Engineer: This site on a DUF4926 domain-containing protein mixes greasy side chains with acidic ones and exposed backbone, so a binder must cover nonpolar surface without stranding polar groups.

The target is MTIINDNLPTSTLLEINVGEVITDGKDQSGTVKSIEISETDEFLMFLFQLETSYIIVKKLKQIC

The starting minibinder, of 94 residues, is SNAERERRKLRRIRRLAREAIAFLRANRGSFDDPDKVTEQINRARELIREIERGASAREAALEFERILIALLQLIQGNRGLRKTLVEFWDAANQ

This is the structural model for those sequences.
Amino acid sequence: MTIINDNLPTSTLLEINVGEVITDGKDQSGTVKSIEISETDEFLMFLFQLETSYIIVKKLKQIC
Amino acid sequence: SNAERERRKLRRIRRLAREAIAFLRANRGSFDDPDKVTEQINRARELIREIERGASAREAALEFERILIALLQLIQGNRGLRKTLVEFWDAANQ
Repeated sequence: MTIINDNLPTSTLLEINVGEVITDGKDQSGTVKSIEISETDEFLMFLFQLETSYIIVKKLKQIC
Repeated sequence: SNAERERRKLRRIRRLAREAIAFLRANRGSFDDPDKVTEQINRARELIREIERGASAREAALEFERILIALLQLIQGNRGLRKTLVEFWDAANQ
């Protein structure tokens, strides 16, 4: 079971796949049914759809 | 220098875009919607042309990332394809 939040590296979040069991470390956990990724110039946002709930992680893009 | 770092980043993104095109052509049928993969191939070809026309490294990186994100949305459960796309992401952000 992987604990996911905005402290995980972006590449770690990108590697999470359908079928993995994840948790937000609080009250939401479950198997990933689908993943939506949306993106702006400043943010990358992950929506991990679970069976009956979802977990959202918003990542600030690094300026390199 | 900043200009040399900019040129190195642009060369990297252009190389990665060409490699991504080759990978996508070889694996098009393994994605959920191969016609949409073709759309991303065309998008990557246009990115290469924009780099040649003087796109900034920031603009090129953002567009390459958007291509990779679109491709990631075309995968259901295929860990090999996902891992390869994340490797492109990591290489582009070196």

Analyst: Every outcome comes from scoring the interface of a computed structure, and neither structures nor outcomes are confirmed by experiment. Each trial makes replacements in the best binder so far, the template, and is compared with it.

Engineer: What does R66K+V86N+W89Y do?

Analyst: The modelled interaction gets much weaker, with no reliable pose. In the template, R66 forms salt bridges with target E39 and D41, while V86 and W89 on helix 4 cover target L14. More polar side chains probably suit that leucine poorly, though no replacement is isolated.

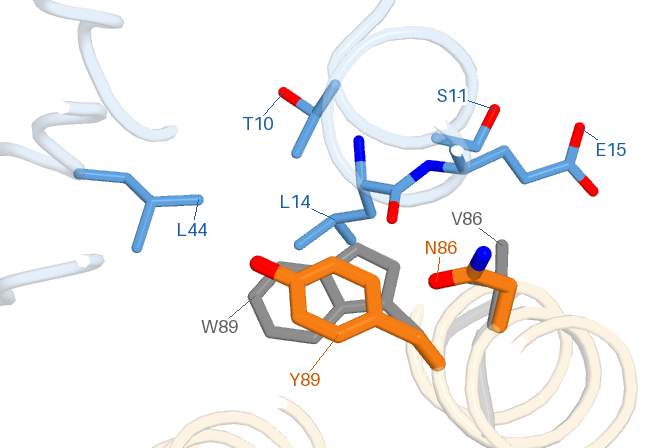
W89Y+V86N overlaid on the template's pose near target L14 and L44, with old side chains gray, new ones orange and target residues blue. Here and below, any dashes link polar atoms that lie close in one sampled model; some don't hold up in repeat predictions, and the text doesn't count them.

Engineer: And N2L+E50A+K83R?

Analyst: The score is essentially level, so the template stays. Binder positions 2 and 50 have no lasting target contact, and position 83 only grazes target E15 as either lysine or arginine.

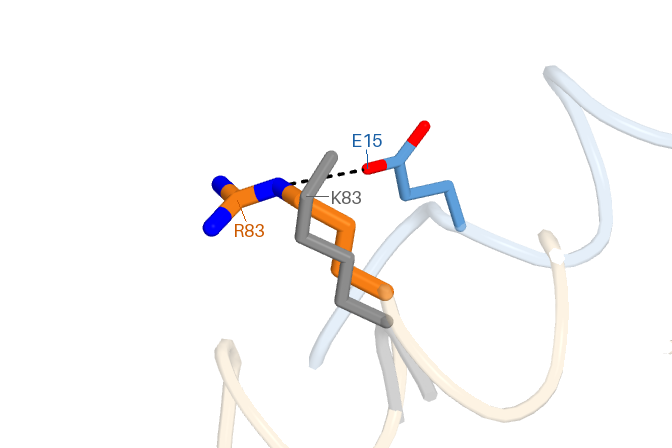
K83R beside target E15.

Engineer: How does R79K+W89T+D90Y fare?

Analyst: It is far inferior by the score, and its placement is uncertain. The template's R79 pairs with target E20, and its W89 lies against target T10, L14 and L44. Threonine is probably too small to fill that space.

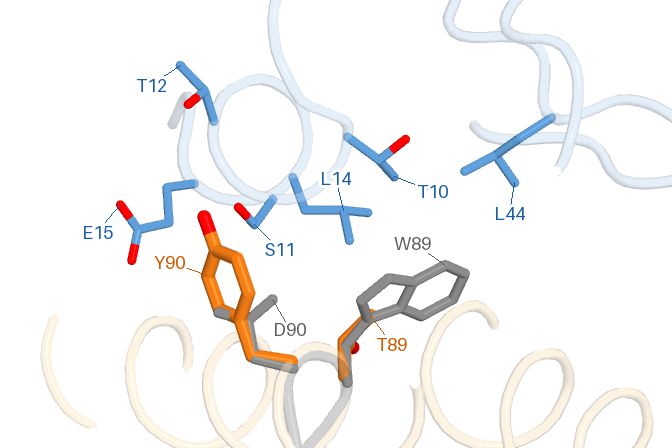
W89T+D90Y overlaid on the template's pose near target T10, S11 and L14.

Engineer: What about R66Y+R79N+W89F?

Analyst: The modelled interaction weakens greatly, leaving no dependable pose. Phenylalanine keeps a ring at binder position 89, but the arginines that pair with target E39, D41 and E20 are gone. Lost charge and a smaller ring could both contribute.

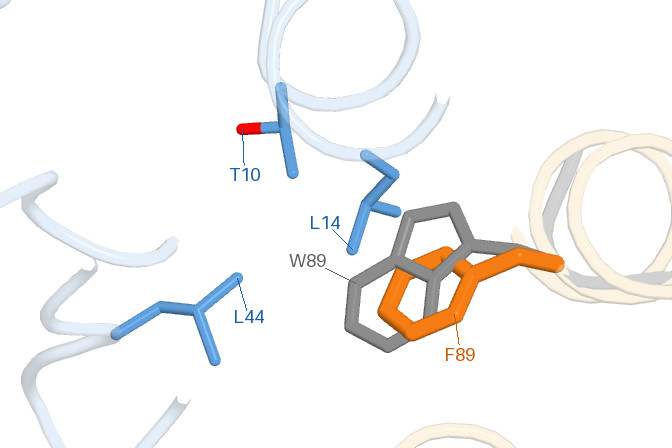
W89F overlaid on the template's pose near target T10, L14 and L44.

Engineer: And R79K+R82Q+D90L?

Analyst: By the score it is far inferior, with no trustworthy placement even though binder W89 remains. The template's R82 hydrogen-bonds to target N17 and the backbone of target L14. Shorter, neutral glutamine may not reproduce that, but the other replacements could share the blame.

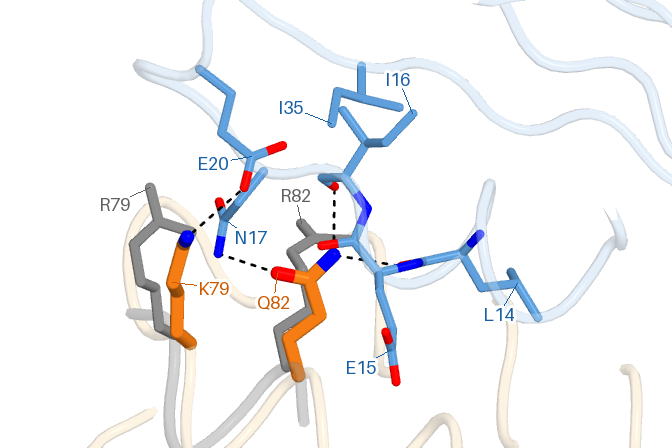
R82Q+R79K with target L14, N17 and E20.

Engineer: What comes of L62E+G77L+K83H?

Analyst: The modelled interaction holds about steady, and the template is kept. In the binder's loop, L77 trades glycine's backbone hydrogen bond to target N17 for contact with target V18. Binder H83 hydrogen-bonds to target E15, but binder R82 and W89 lose some packing, so gains and losses may cancel.

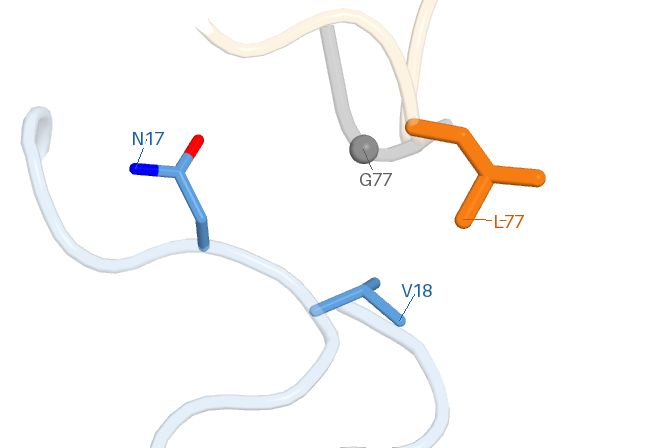
G77L beside target N17 and V18.

Engineer: How about G77T+R82K+V86T?

Analyst: The modelled interaction gets weaker. Binder K82 still bonds to target N17, with its backbone partner shifting from target L14 to I16. Binder T86 bonds to target E15 but leaves target S11, and T77 loses the loop's hydrogen bond. The new polar contacts apparently fail to compensate.

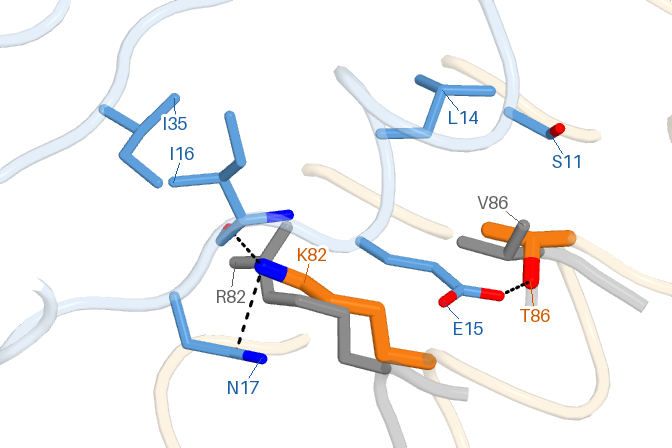
R82K+V86T with target L14, E15, I16 and N17.

Engineer: What happens with L72I+W89L+D90R?

Analyst: It is far inferior by the score, and no credible pose emerges. The template's L72 and D90 only brush the target, so losing the broad ring of its W89 is the likeliest cause, though unproven.

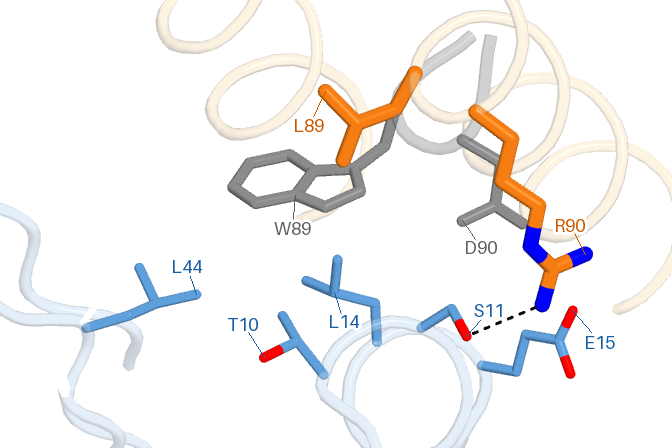
W89L+D90R near target T10, S11, L14 and L44.

Engineer: And E65W+L72F+Q73N?

Analyst: The modelled interaction gets stronger, and this becomes the template. On binder helix 3, formerly marginal positions now engage: W65 rests against target L44, K61 and I63, and F72 against target L14 and I37. Binder N73 exchanges contact with target E36 for packing and a hydrogen bond to the backbone at target I37. The rings plausibly bury greasy surface while the shorter amide fits the strand.

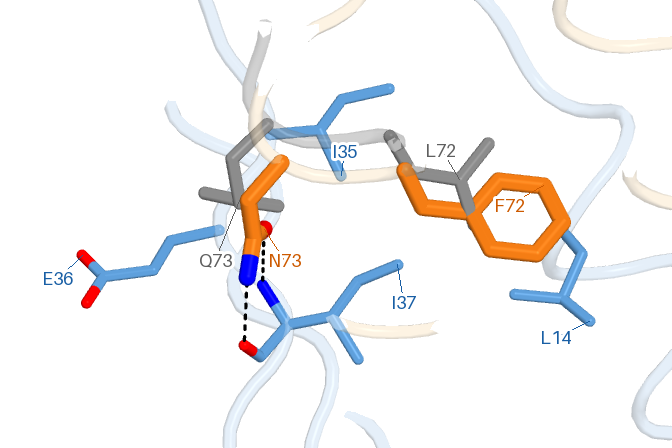
Q73N+L72F with target L14, E36 and I37.

Engineer: What does L62W+K83N+W89F give?

Analyst: A much weaker modelled interaction. Binder F89 keeps target T10 and L14 but no longer reaches target L44, suggesting that ring size matters. However, binder W62 also adds bulk against target K61, and binder N83 loses a faint contact, so the cause is not isolated.

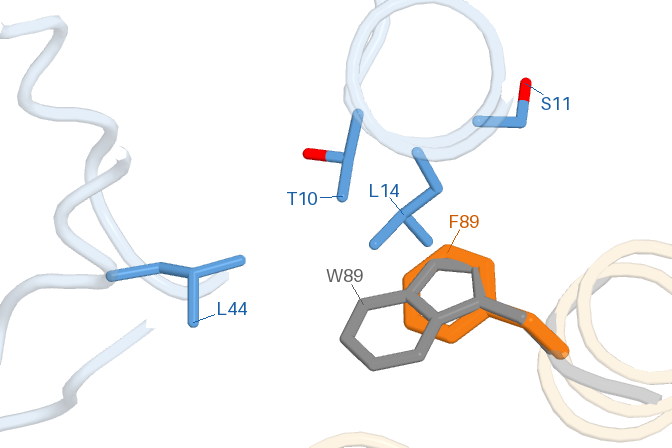
W89F with target T10, L14 and L44.

Engineer: How does R25K+F72L+I75A compare?

Analyst: It is inferior by the score. Back as leucine, binder position 72 holds target I37 but lets go of target L14. Binder positions 25 and 75 make no persistent target contact, which points tentatively to the missing ring.

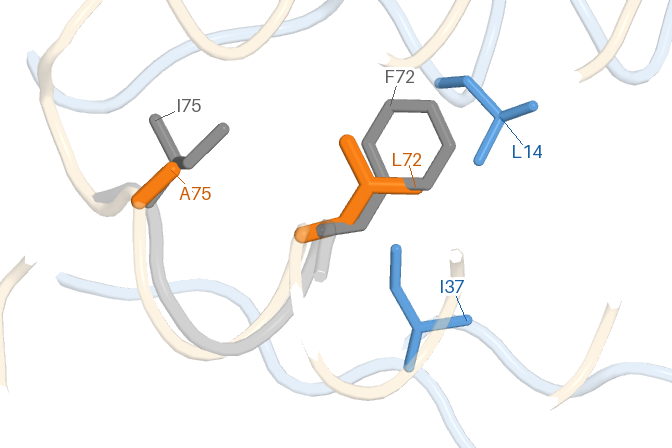
F72L+I75A with target L14 and I37.

Engineer: And I69E+V86E+W89F?

Analyst: The modelled interaction gets far weaker, and the binder cannot be placed reliably. The template's I69 sits against target I37 and L44, and its V86 against target L14 and E15. Glutamates would probably bury charge there, at position 86 beside another acid, while the ring at 89 also shrinks.

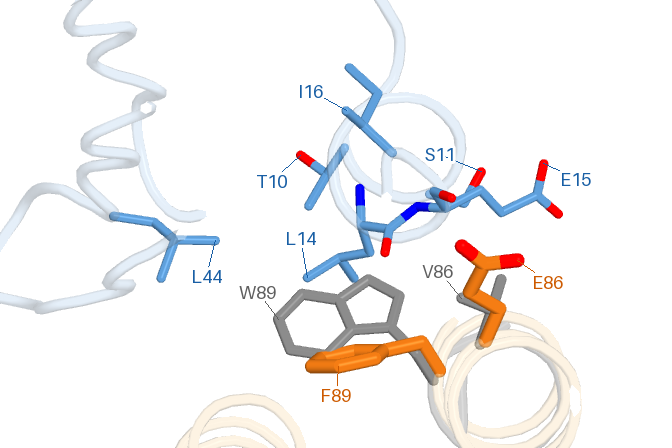
W89F+V86E overlaid on the template's pose near target L14, E15 and L44.

Engineer: What about N2R+A92L+N93Q?

Analyst: It is far superior by the score and becomes the template. The replaced residues' contacts do not explain why: binder R2 and L92 make no regular contact, and Q93 only skims target Q62 and C64. Elsewhere, binder W65 reaches target E39, while binder Q76 meets target S34 and gains a backbone-to-backbone hydrogen bond with target V18. The effect may be indirect.

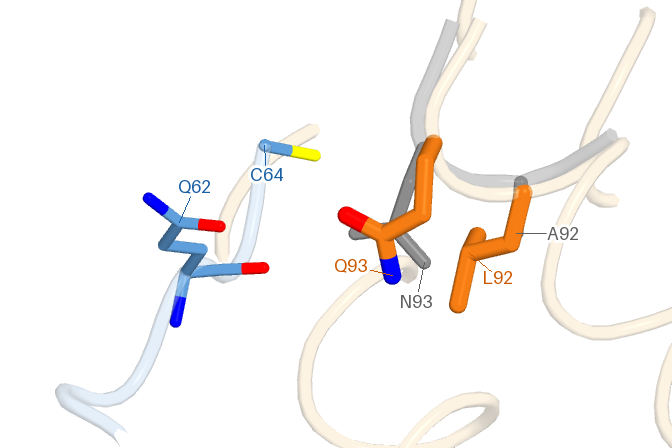
N93Q+A92L with target Q62 and C64.

Engineer: How does W65V+R66N+G77S do?

Analyst: The modelled interaction becomes much weaker. Binder V65 loses the tryptophan's packing, and N66 gives up the salt bridge to target E39 for a hydrogen bond to target K61. Beside the new serine, binder Q76 loses its bond to target V18. Any of these losses could matter.

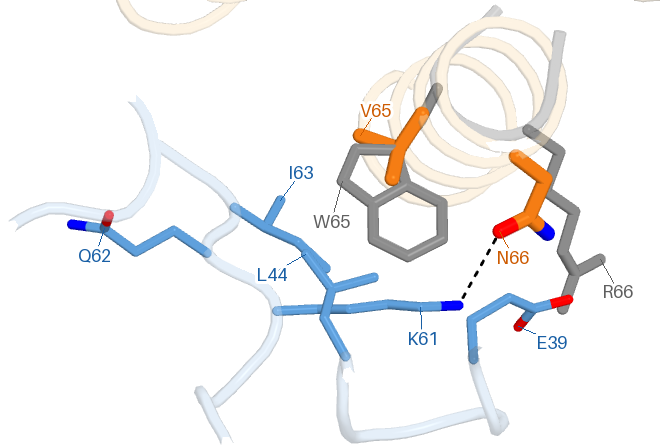
W65V+R66N with target E39, L44, K61 and I63.

Engineer: And A61S+Q76M+R82P?

Analyst: Far inferior by the score, with no convincing pose. The template's Q76 bonds to the target backbone at V18 and I35, and its R82 does so at L14 and I16. Neither new side chain there can donate hydrogen bonds, and proline may also distort helix 4.

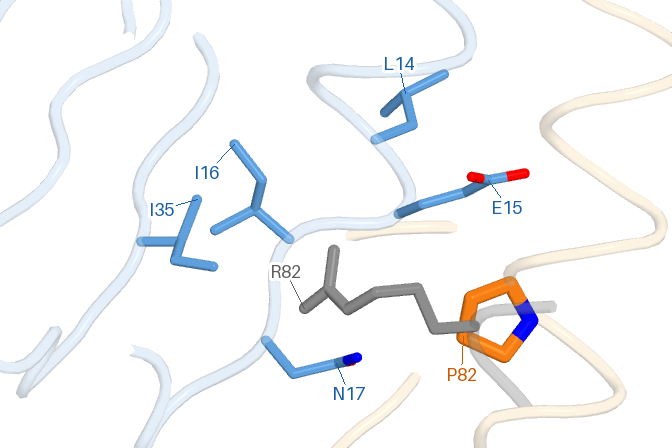
R82P near target L14, I16 and N17.

Engineer: What results from R66K+I69V+D90T?

Analyst: The modelled interaction gets much weaker. Binder K66 touches target E39 without the salt bridge, V69 loses target L44, and binder Q76 loses its bond to target V18. Binder position 90 was only marginally involved, so the conservative replacements on helix 3 may sacrifice needed reach.

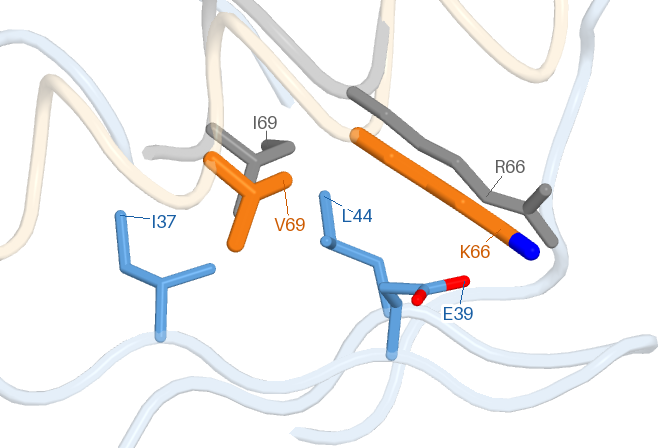
I69V+R66K with target I37, E39 and L44.

Engineer: Which design is best overall?

Analyst: The one carrying E65W+L72F+Q73N and N2R+A92L+N93Q. It is far superior to the start by the score, with a confidently predicted interface.

Its sequence is SRAERERRKLRRIRRLAREAIAFLRANRGSFDDPDKVTEQINRARELIREIERGASAREAALEFWRILIALFNLIQGNRGLRKTLVEFWDALQQ

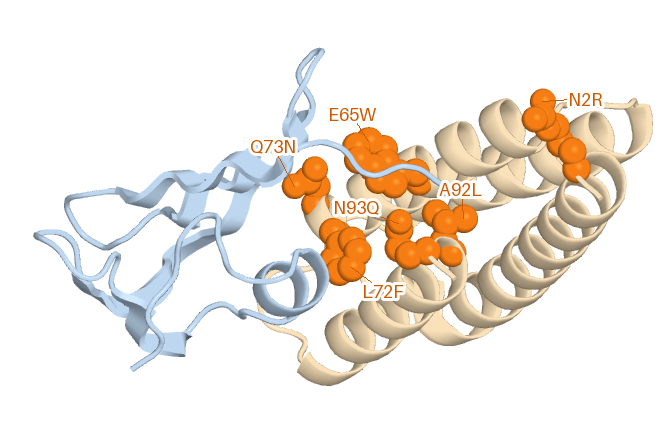
The final complex, with the target pale blue, the binder pale orange and side chains that differ from the start as orange spheres.

Engineer: What does this target want from a binder?

Analyst: The predictions favor a nonpolar face on binder helices 3 and 4, with large rings at W65, F72 and W89 and aliphatic I69 and V86, together covering target L14, I37, L44 and I63. Around it, they favor binder R66 for pairing with target E39, and binder N73, Q76 and R82 for hydrogen bonds to the target's backbone. The replacements at binder positions 2, 92 and 93 are favored as a group, for unclear reasons.

They disfavor smaller rings, polar or acidic residues within the nonpolar face, proline in helix 4, and replacing the interface arginines, even with lysine. Because replacements always come in groups, each position's preference remains an inference.